Tuning a minibinder against a TIGR01244 family phosphatase

The target is a TIGR01244 family phosphatase from Alphaproteobacteria, possibly one domain of a larger protein, and the starting design is an 83-residue helical minibinder. All structures and binding changes here come from computation, with nothing measured.

Target sequence: MSTPVRITDRLSVSTQPSLGEIGSLPKAGFTTLINNRPDGEDAAQPGTAAEAKAAEAAGLAYRHIPVTGPTITADAIHAFGTAIETAPGPVLAHCKGGTRSLTLYVLHEVLSGRMTPEEVVPFGERHGFDLRGALVWLARHAG

Starting design: SSPRERMLNAILVTLAIPGMALRKALKESQRRRRERGEITEEQEDTGPSPDEKAAKRGLEIVDELLEAVQEAQGYDVDKDLNQ

Predicted structure:
């Protein structure tokens, strides 16, 4: 797992954690783990069932909101935003590389009127991410 | 970022804004027609107004331009998002 990248006071994003790393997340101050990675994407990935078990054993709230670029929906964006807003404390969201998790965040911010399309790519660059895929999604699906 | 990357980013922003606006307008027009009882959700594409037809054509153009820009720039959004 990469060092979590802090996005807001309530949200950090990362690459795929191991089950052991999930167990250590409360020591880092996280209350909630969101998994944006579909099961079966890579043979070595833990899968949501194993992640949920590790998170629950550690006392983390756990959500599985799986997406790929083609499968992002308005419902998934809303579920992601709601999960962060209703979490009892800091949230870690992950996929394989962190980009899908951050894409869901910025799409939620744009659809909510808190971020403009012009701000998206510069925002991503400041955090070390390529968010051009968010602009493609907005052009094709937003509204 | 490079001049090419800045151009791609500007093009994507330039396409995202009209795509969002056209889709919002289409959904609002269809919502108003449903409230007046002129269509149901199953029939929302039957008998669209001239403005709705223009909005749908605009969205098709946006989609075609997005595909062309991604191909010309060697950018595959689905591949990049899965990293």
């Amino acid at each position: 797992m990469s060092t979590p990248v802090r996005i807001t006071d309530r949200l950090s994003v990362s690459t795929q954690p191991s089950l052991g790393e999930i167990g250590s997340l409360p020591k880092a101050g996280f209350t909630t783990l969101i998994n944006n990675r579909p099961d079966g994407e890579d043979a070595a990935q833990p899968g949501t069932a194993a992640e949920a078990k590790a998170a629950e054993a550690a006392g983390l709230a756990y959500r599985h909101i799986p997406v790929t670029g083609p499968t992002i929906t308005a419902d998934a964006i809303h579920a992601f935003g709601t999960a962060i807003e209703t979490a009892p404390g800091p949230v870690l969201a992950h996929c394989k590389g962190g980009t899908r998790s951050l894409t869901l965040y910025v799409l939620h911010e744009v659809l909510s009127g808190r971020m403009t399309p012009e701000e998206v790519v510069p925002f991503g660059e400041r955090h070390g991410f390529d968010l051009r895929g968010a602009l493609v999604w907005l052009a094709r699906h937003a509204g | 970022s490079s001049p090419r990357e800045r151009m791609l980013n500007a093009i994507l922003v330039t396409l995202a804004i009209p795509g969002m606006a056209l889709r919002k307008a289409l959904k609002e027009s269809q919502r108003r027609r449903r409230e007046r009882g002129e269509i149901t959700e199953e029939q929302e594409d039957t008998g669209p107004s001239p403005d709705e037809k223009a909005a749908k054509r605009g969205l098709e153009i946006v989609d075609e331009l997005l595909e062309a820009v991604q191909e010309a720039q060697g950018y595959d959004v689905d591949k990049d998002l899965n990293q």

The binder's helix 1 lies along the target's last helix, from Arg132 to the terminal Gly143, and also touches target residues Pro117, Glu118 and Val121. Helix 3 brings Asp63 and Glu67 up to the target's Arg140, while helix 4 reaches toward the target's Pro70 and Arg100. Each mutant is built on and compared with the template, meaning the best design so far. Substituted residues always belong to the binder.

Mutant 1. Arg23Gln changes a helix 1 arginine that hydrogen bonds to the backbone of the target's Arg140 and Ala142 and rests against its final residues. Introducing it is predicted to lower binding sharply, and no reliable pose emerges. A helix end exposes carbonyl oxygens that suit a long, positive side chain, and the shorter, neutral glutamine is probably a poor stand-in.

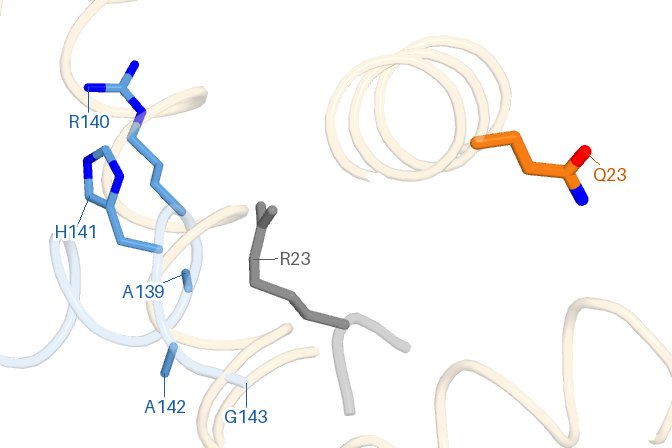
Arg23Gln overlaid on the template's pose near target residues Ala139 to Gly143, with the old side chain gray, the new one orange and the target's residues blue. Throughout, dashed lines are the polar contacts of just the one model drawn; the description keeps to bonds found in a majority of the models.

Mutant 2. Ser1Tyr, Arg23Tyr and Lys27Ser come together. Ser1 grazes the target's Glu125, Arg23 holds the helix end, and Lys27 hydrogen bonds to the backbone of the target's Gly143. The combination is computed to be strongly unfavorable for binding, leaving the pose uncertain. Removing positive charge around the target's terminus is a plausible cause, though the effects cannot be separated.

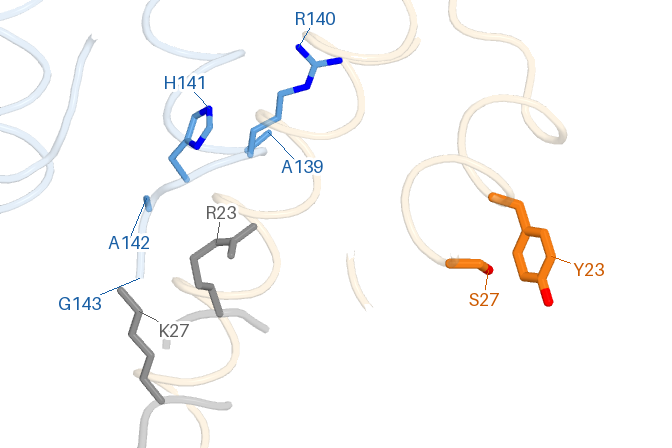
Arg23Tyr and Lys27Ser overlaid on the template's pose beside target residues Ala139 to Gly143.

Mutant 3. Asn9Gln, Leu15Trp and Arg23Glu all fall in helix 1, where Asn9 meets the target's Val121, Leu15 brushes its Ala139 and Arg23 sits at its terminus. The predicted consequence for complex formation is a large loss, again without a trustworthy pose. Glutamate would face electron-rich carbonyls, although the other substitutions may contribute.

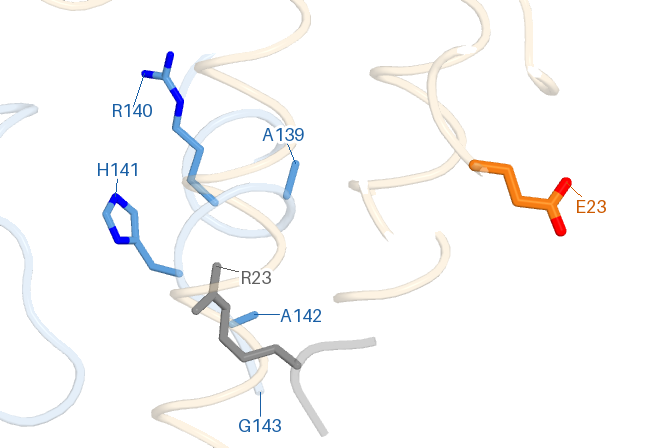
Arg23Glu overlaid on the template's pose beside target residues Ala139 to Gly143.

Mutant 4. Tyr75Leu alters a loop residue that leans on the target's Arg132 and hydrogen bonds to the backbone of its Gly133. This mutant is expected to be about as able to bind as the template, which stays. Leucine loses the hydrogen bond but still meets Arg132, suggesting that nonpolar contact is what counts here.

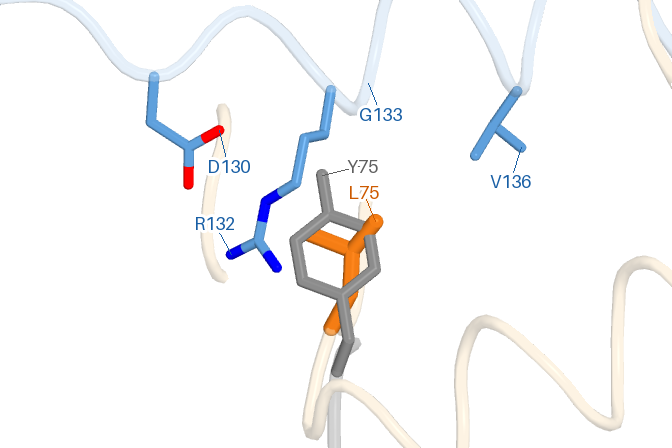
Tyr75Leu with target residues Asp130, Arg132, Gly133 and Val136.

Mutant 5. Gln70Met replaces a helix 3 residue that only skims the target's Val136 and Arg140. If it is introduced, binding is predicted to improve greatly. Methionine settles against Val136, and a flexible, greasy side chain probably covers that valine better than an amide does. Elsewhere, the binder's Asn82 gains contact with the target's Arg100, and the binder's Asp80 moves away from the like-charged target Asp130. This becomes the template.

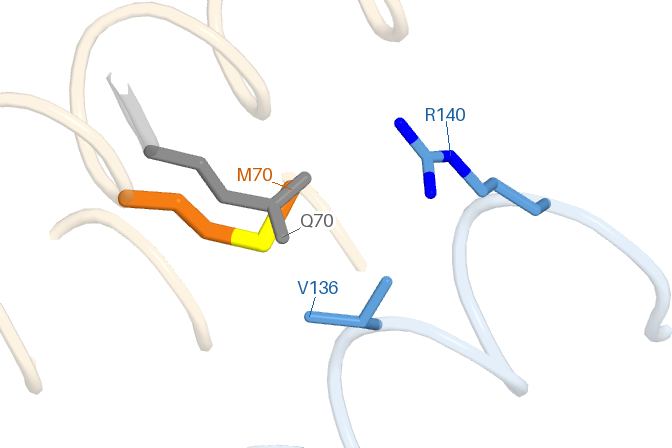
Gln70Met with target residues Val136 and Arg140.

Mutant 6. Glu5Tyr, Val13Lys and Met20Phe change helix 1. Glu5 grazes the target's Arg132, Val13 sits against its Pro117, Glu118 and Leu135, and Met20 against its Leu138 and Ala142. Introducing the trio is predicted to lower binding steeply, and no dependable pose is found. A buried lysine or a crowded phenylalanine could be responsible, but neither is tested alone.

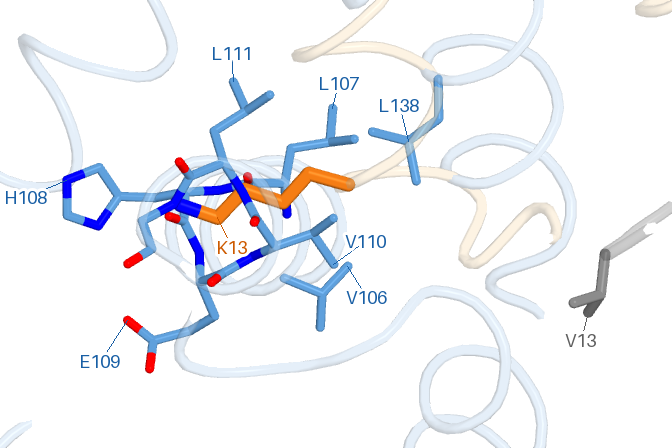
Val13Lys overlaid on the template's pose, with target residues Val106 to Ser112 and Leu138.

Mutant 7. Thr14Ile changes a helix 1 position with no lasting hold on the target. It is computed to be neutral for binding. Isoleucine makes no steady contact either, and the template stays.

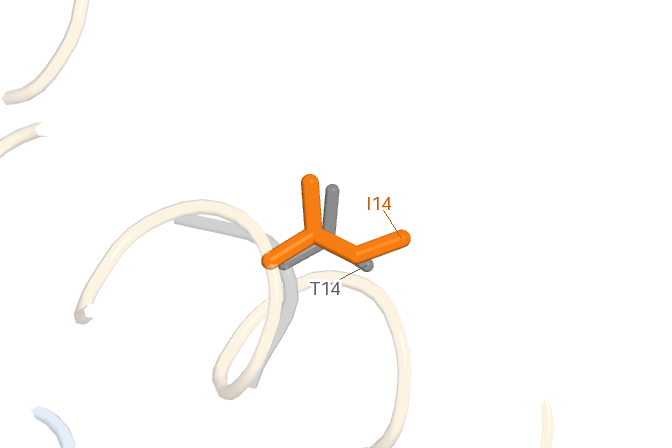
Thr14Ile, with no target residue near enough to draw.

Mutant 8. Leu12Gln swaps out a helix 1 leucine nestled against the target's Arg132 and Leu135. The modelled consequence for binding is a loss. Glutamine keeps both neighbors and adds a hydrogen bond to the Arg132 backbone, but that apparently does not repay putting a polar group on a greasy patch.

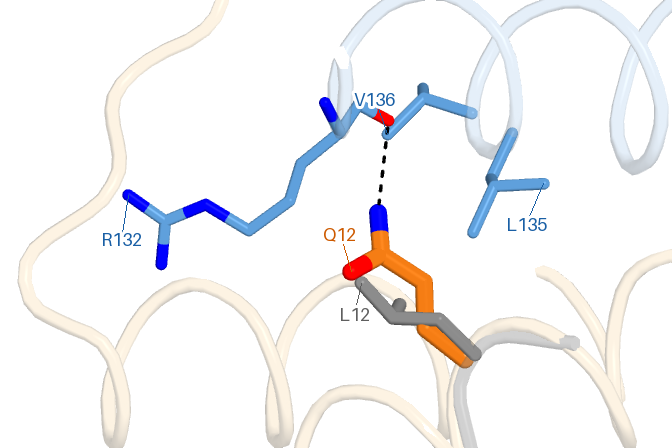
Leu12Gln with target residues Arg132, Leu135 and Val136.

Mutant 9. Ser1Ala trims the binder's first residue, which just reaches the target's Glu125. The mutant is expected to bind about as well as the template, and is not kept. Alanine makes the same glancing contact, so the hydroxyl seems dispensable.

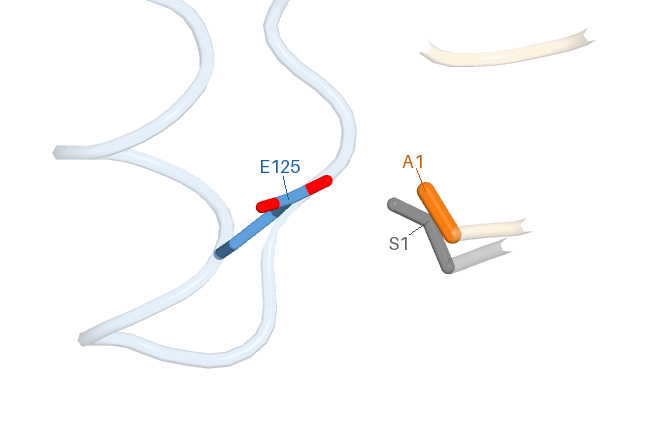
Ser1Ala with the target's Glu125.

Mutant 10. Lys27Ile replaces the lysine that touches the target's Gly143 and hydrogen bonds to its backbone. If it is introduced, binding is predicted to weaken. Isoleucine still touches Gly143 but cannot donate that bond, and the binder's Ala16 and Arg23 lose contacts nearby. The target's terminus seems to prefer a positive donor.

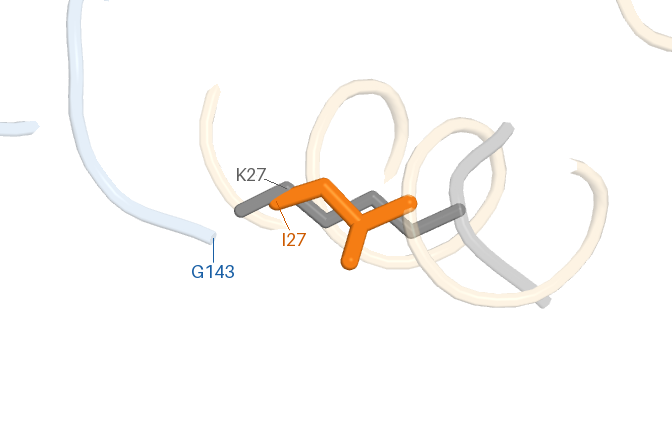
Lys27Ile with the target's Gly143.

Mutant 11. Tyr75Asp revisits the tyrosine lying over the target's Arg132 and Gly133. Introducing it is predicted to lower binding. Aspartate finds no steady partner, even with that arginine in the area, and is probably too short and polar to provide the cover that tyrosine or leucine gives.

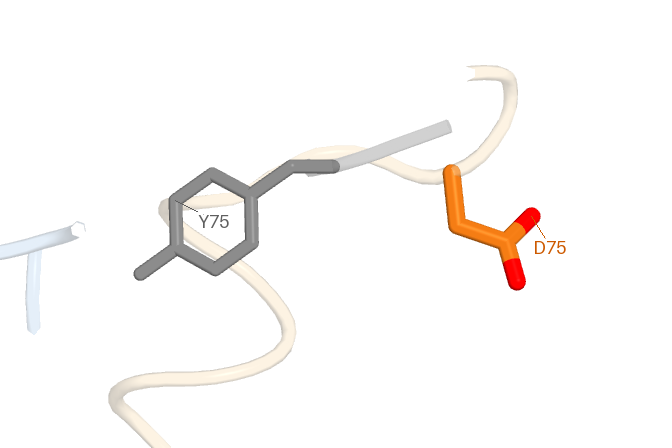
Tyr75Asp with the template overlaid on the mutant's pose and no target residue near enough to draw.

Mutant 12. Leu66Gln changes a helix 3 leucine resting on the target's Ala139 and Arg140. It is computed to be unfavorable for binding. Glutamine only skims this surface, and the binder's Arg23 loses some of its backbone hydrogen bonds. The leucine may help seat the neighboring helix as well as itself.

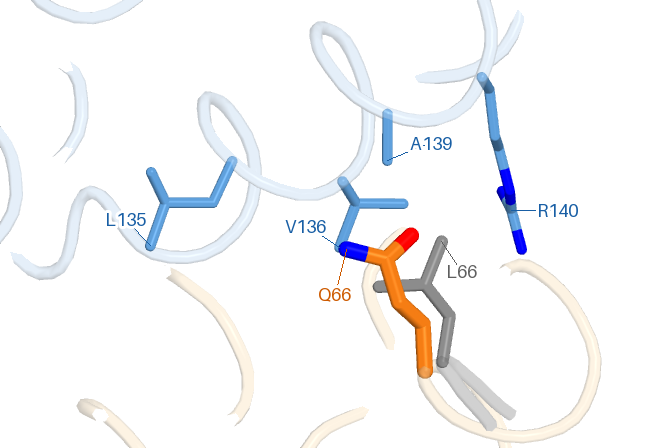
Leu66Gln with target residues Leu135, Val136, Ala139 and Arg140.

Mutant 13. Leu66Gln returns with Asp78Thr and Gln83Leu. Leu66 covers the target's Ala139 and Arg140, Asp78 touches its Pro70, and Gln83 makes a backbone hydrogen bond with its Gly97. The predicted consequence is a large loss of binding. Gln66 shifts to the target's Val136, Thr78 loses contact, and Leu83 bonds to the target's Thr99 instead. The drop exceeds that of Leu66Gln alone, so one or both of the added substitutions probably hurt too.

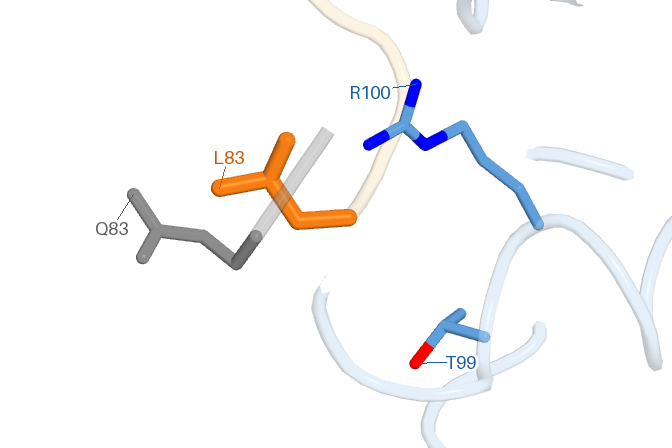
Gln83Leu with target residues Thr99 and Arg100.

Mutant 14. Tyr75Lys puts a positive charge where the ring meets the target's Arg132 and Gly133. This mutant is expected to be less able to bind. Lysine forms a salt bridge with the target's Asp130 and still touches Arg132, but repulsion from that arginine may outweigh the gain. Neither charge tried here matches the uncharged side chains.

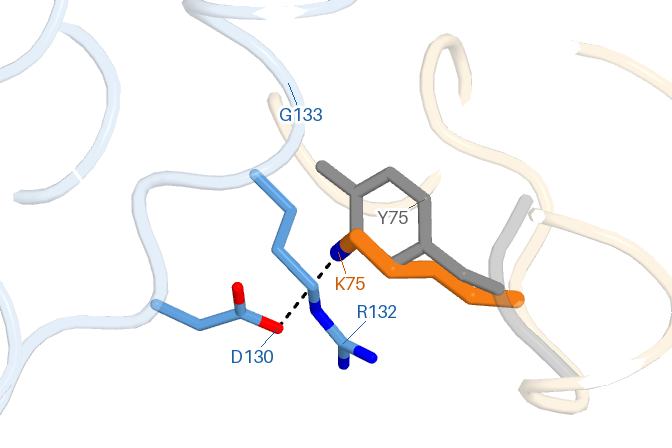
Tyr75Lys with target residues Asp130, Arg132 and Gly133.

Mutant 15. Glu5Asp shortens a side chain that lightly touches the target's Arg132. If it is introduced, predicted binding stays about the same, and so does the template. Aspartate drops the contact, which was presumably worth little.

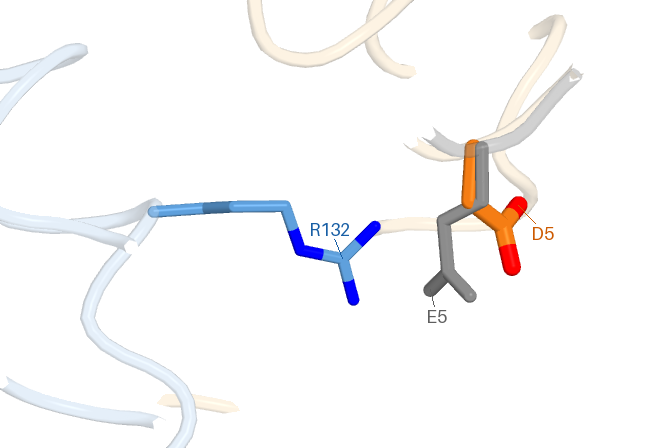
Glu5Asp with the target's Arg132.

Mutant 16. Thr14Ile, Gly47Met and Gln73Val are combined. Thr14 and the loop residue Gly47 have no steady target contact, while Gln73 in helix 3 touches and hydrogen bonds to the target's Arg132. Introducing them is predicted to raise binding, and all three enter the template. None of the new side chains holds the target, although the binder's Leu8 now meets Arg132 and its Met20 reaches the target's Val110. Thr14Ile was neutral alone, and the contacts do not reveal what drives the gain.

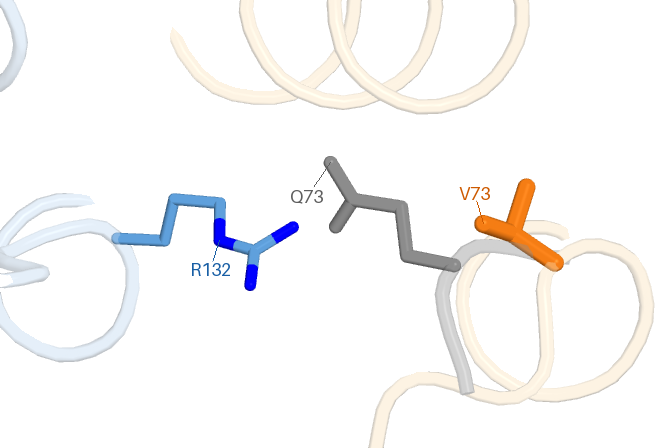
Gln73Val with the target's Arg132.

Mutant 17. Pro18Val replaces a proline inside helix 1 that has no steady target contact. It is computed to be highly favorable for binding, and gives the new template. Valine also stays off the target, but the binder's Glu5 gains a salt bridge to Arg132, Ala16 meets the target's Leu135, and Arg23 regains a hydrogen bond to the target's Ala139 backbone. The new Leu8 and Met20 contacts disappear. Proline lacks the backbone NH that a helix needs, so removing it may let helix 1 sit more regularly.

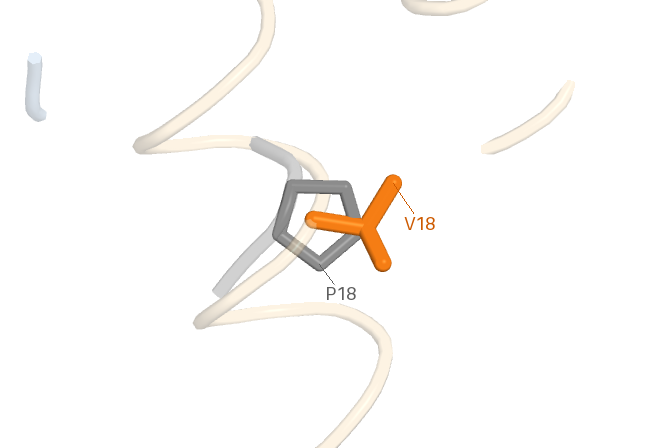
Pro18Val, with no target residue near enough to draw.

Mutant 18. Glu5Arg reverses the charge of the residue now paired with the target's Arg132. The predicted consequence for binding is no real difference, so the template stands. Arginine makes no steady contact, suggesting that this peripheral salt bridge contributes little.

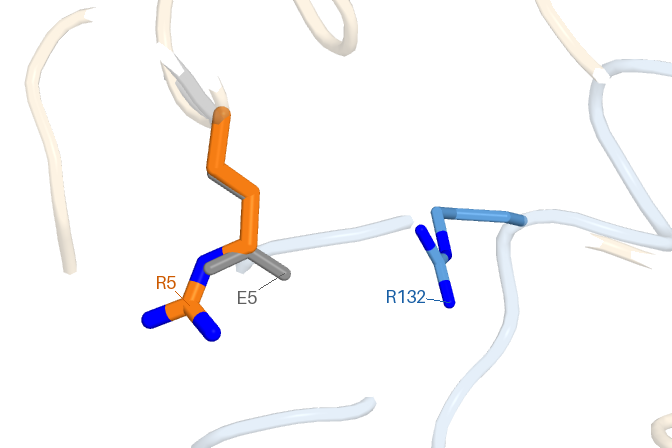
Glu5Arg with the target's Arg132.

The best design is mutant 17, carrying Thr14Ile, Pro18Val, Gly47Met, Gln70Met and Gln73Val. It has a confidently modelled interface and is predicted to bind far better than the starting design.

Final design: SSPRERMLNAILVILAIVGMALRKALKESQRRRRERGEITEEQEDTMPSPDEKAAKRGLEIVDELLEAVMEAVGYDVDKDLNQ

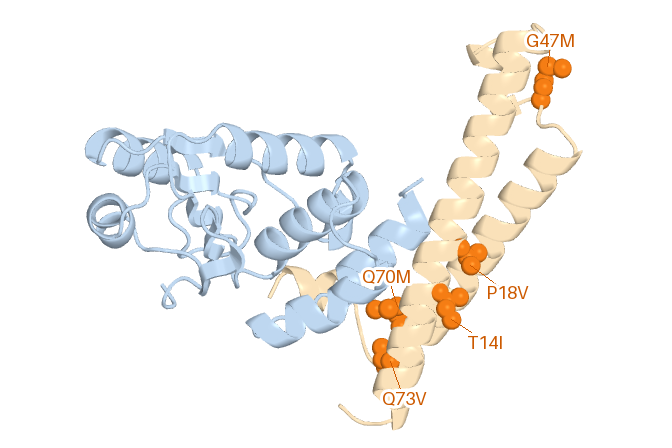
The final complex, with the target pale blue, the binder pale orange and the side chains that differ from the start as orange spheres.

The predictions favor a binder that covers the target's last helix with nonpolar side chains: Leu12 on Arg132 and Leu135, Leu66 on Ala139 and Arg140, and Met70 on Val136. The binder's Val13 and Met20 extend that surface, and its Asp63 and Glu67 pair with the target's Arg140, though none of these is tested individually. At the target's terminus, the models prefer long, positive donors from the binder, Arg23 and Lys27. Binder position 75 suits an uncharged tyrosine or leucine against the target's Arg132, while positions 1, 5 and 14 tolerate the single changes tried.

The predictions argue against replacing Arg23 or Lys27, putting glutamine at binder positions 12, 66 or 70, placing a charge at 75, or leaving proline at 18. On this target, a new hydrogen bond or salt bridge appears to be a poor trade for good nonpolar packing.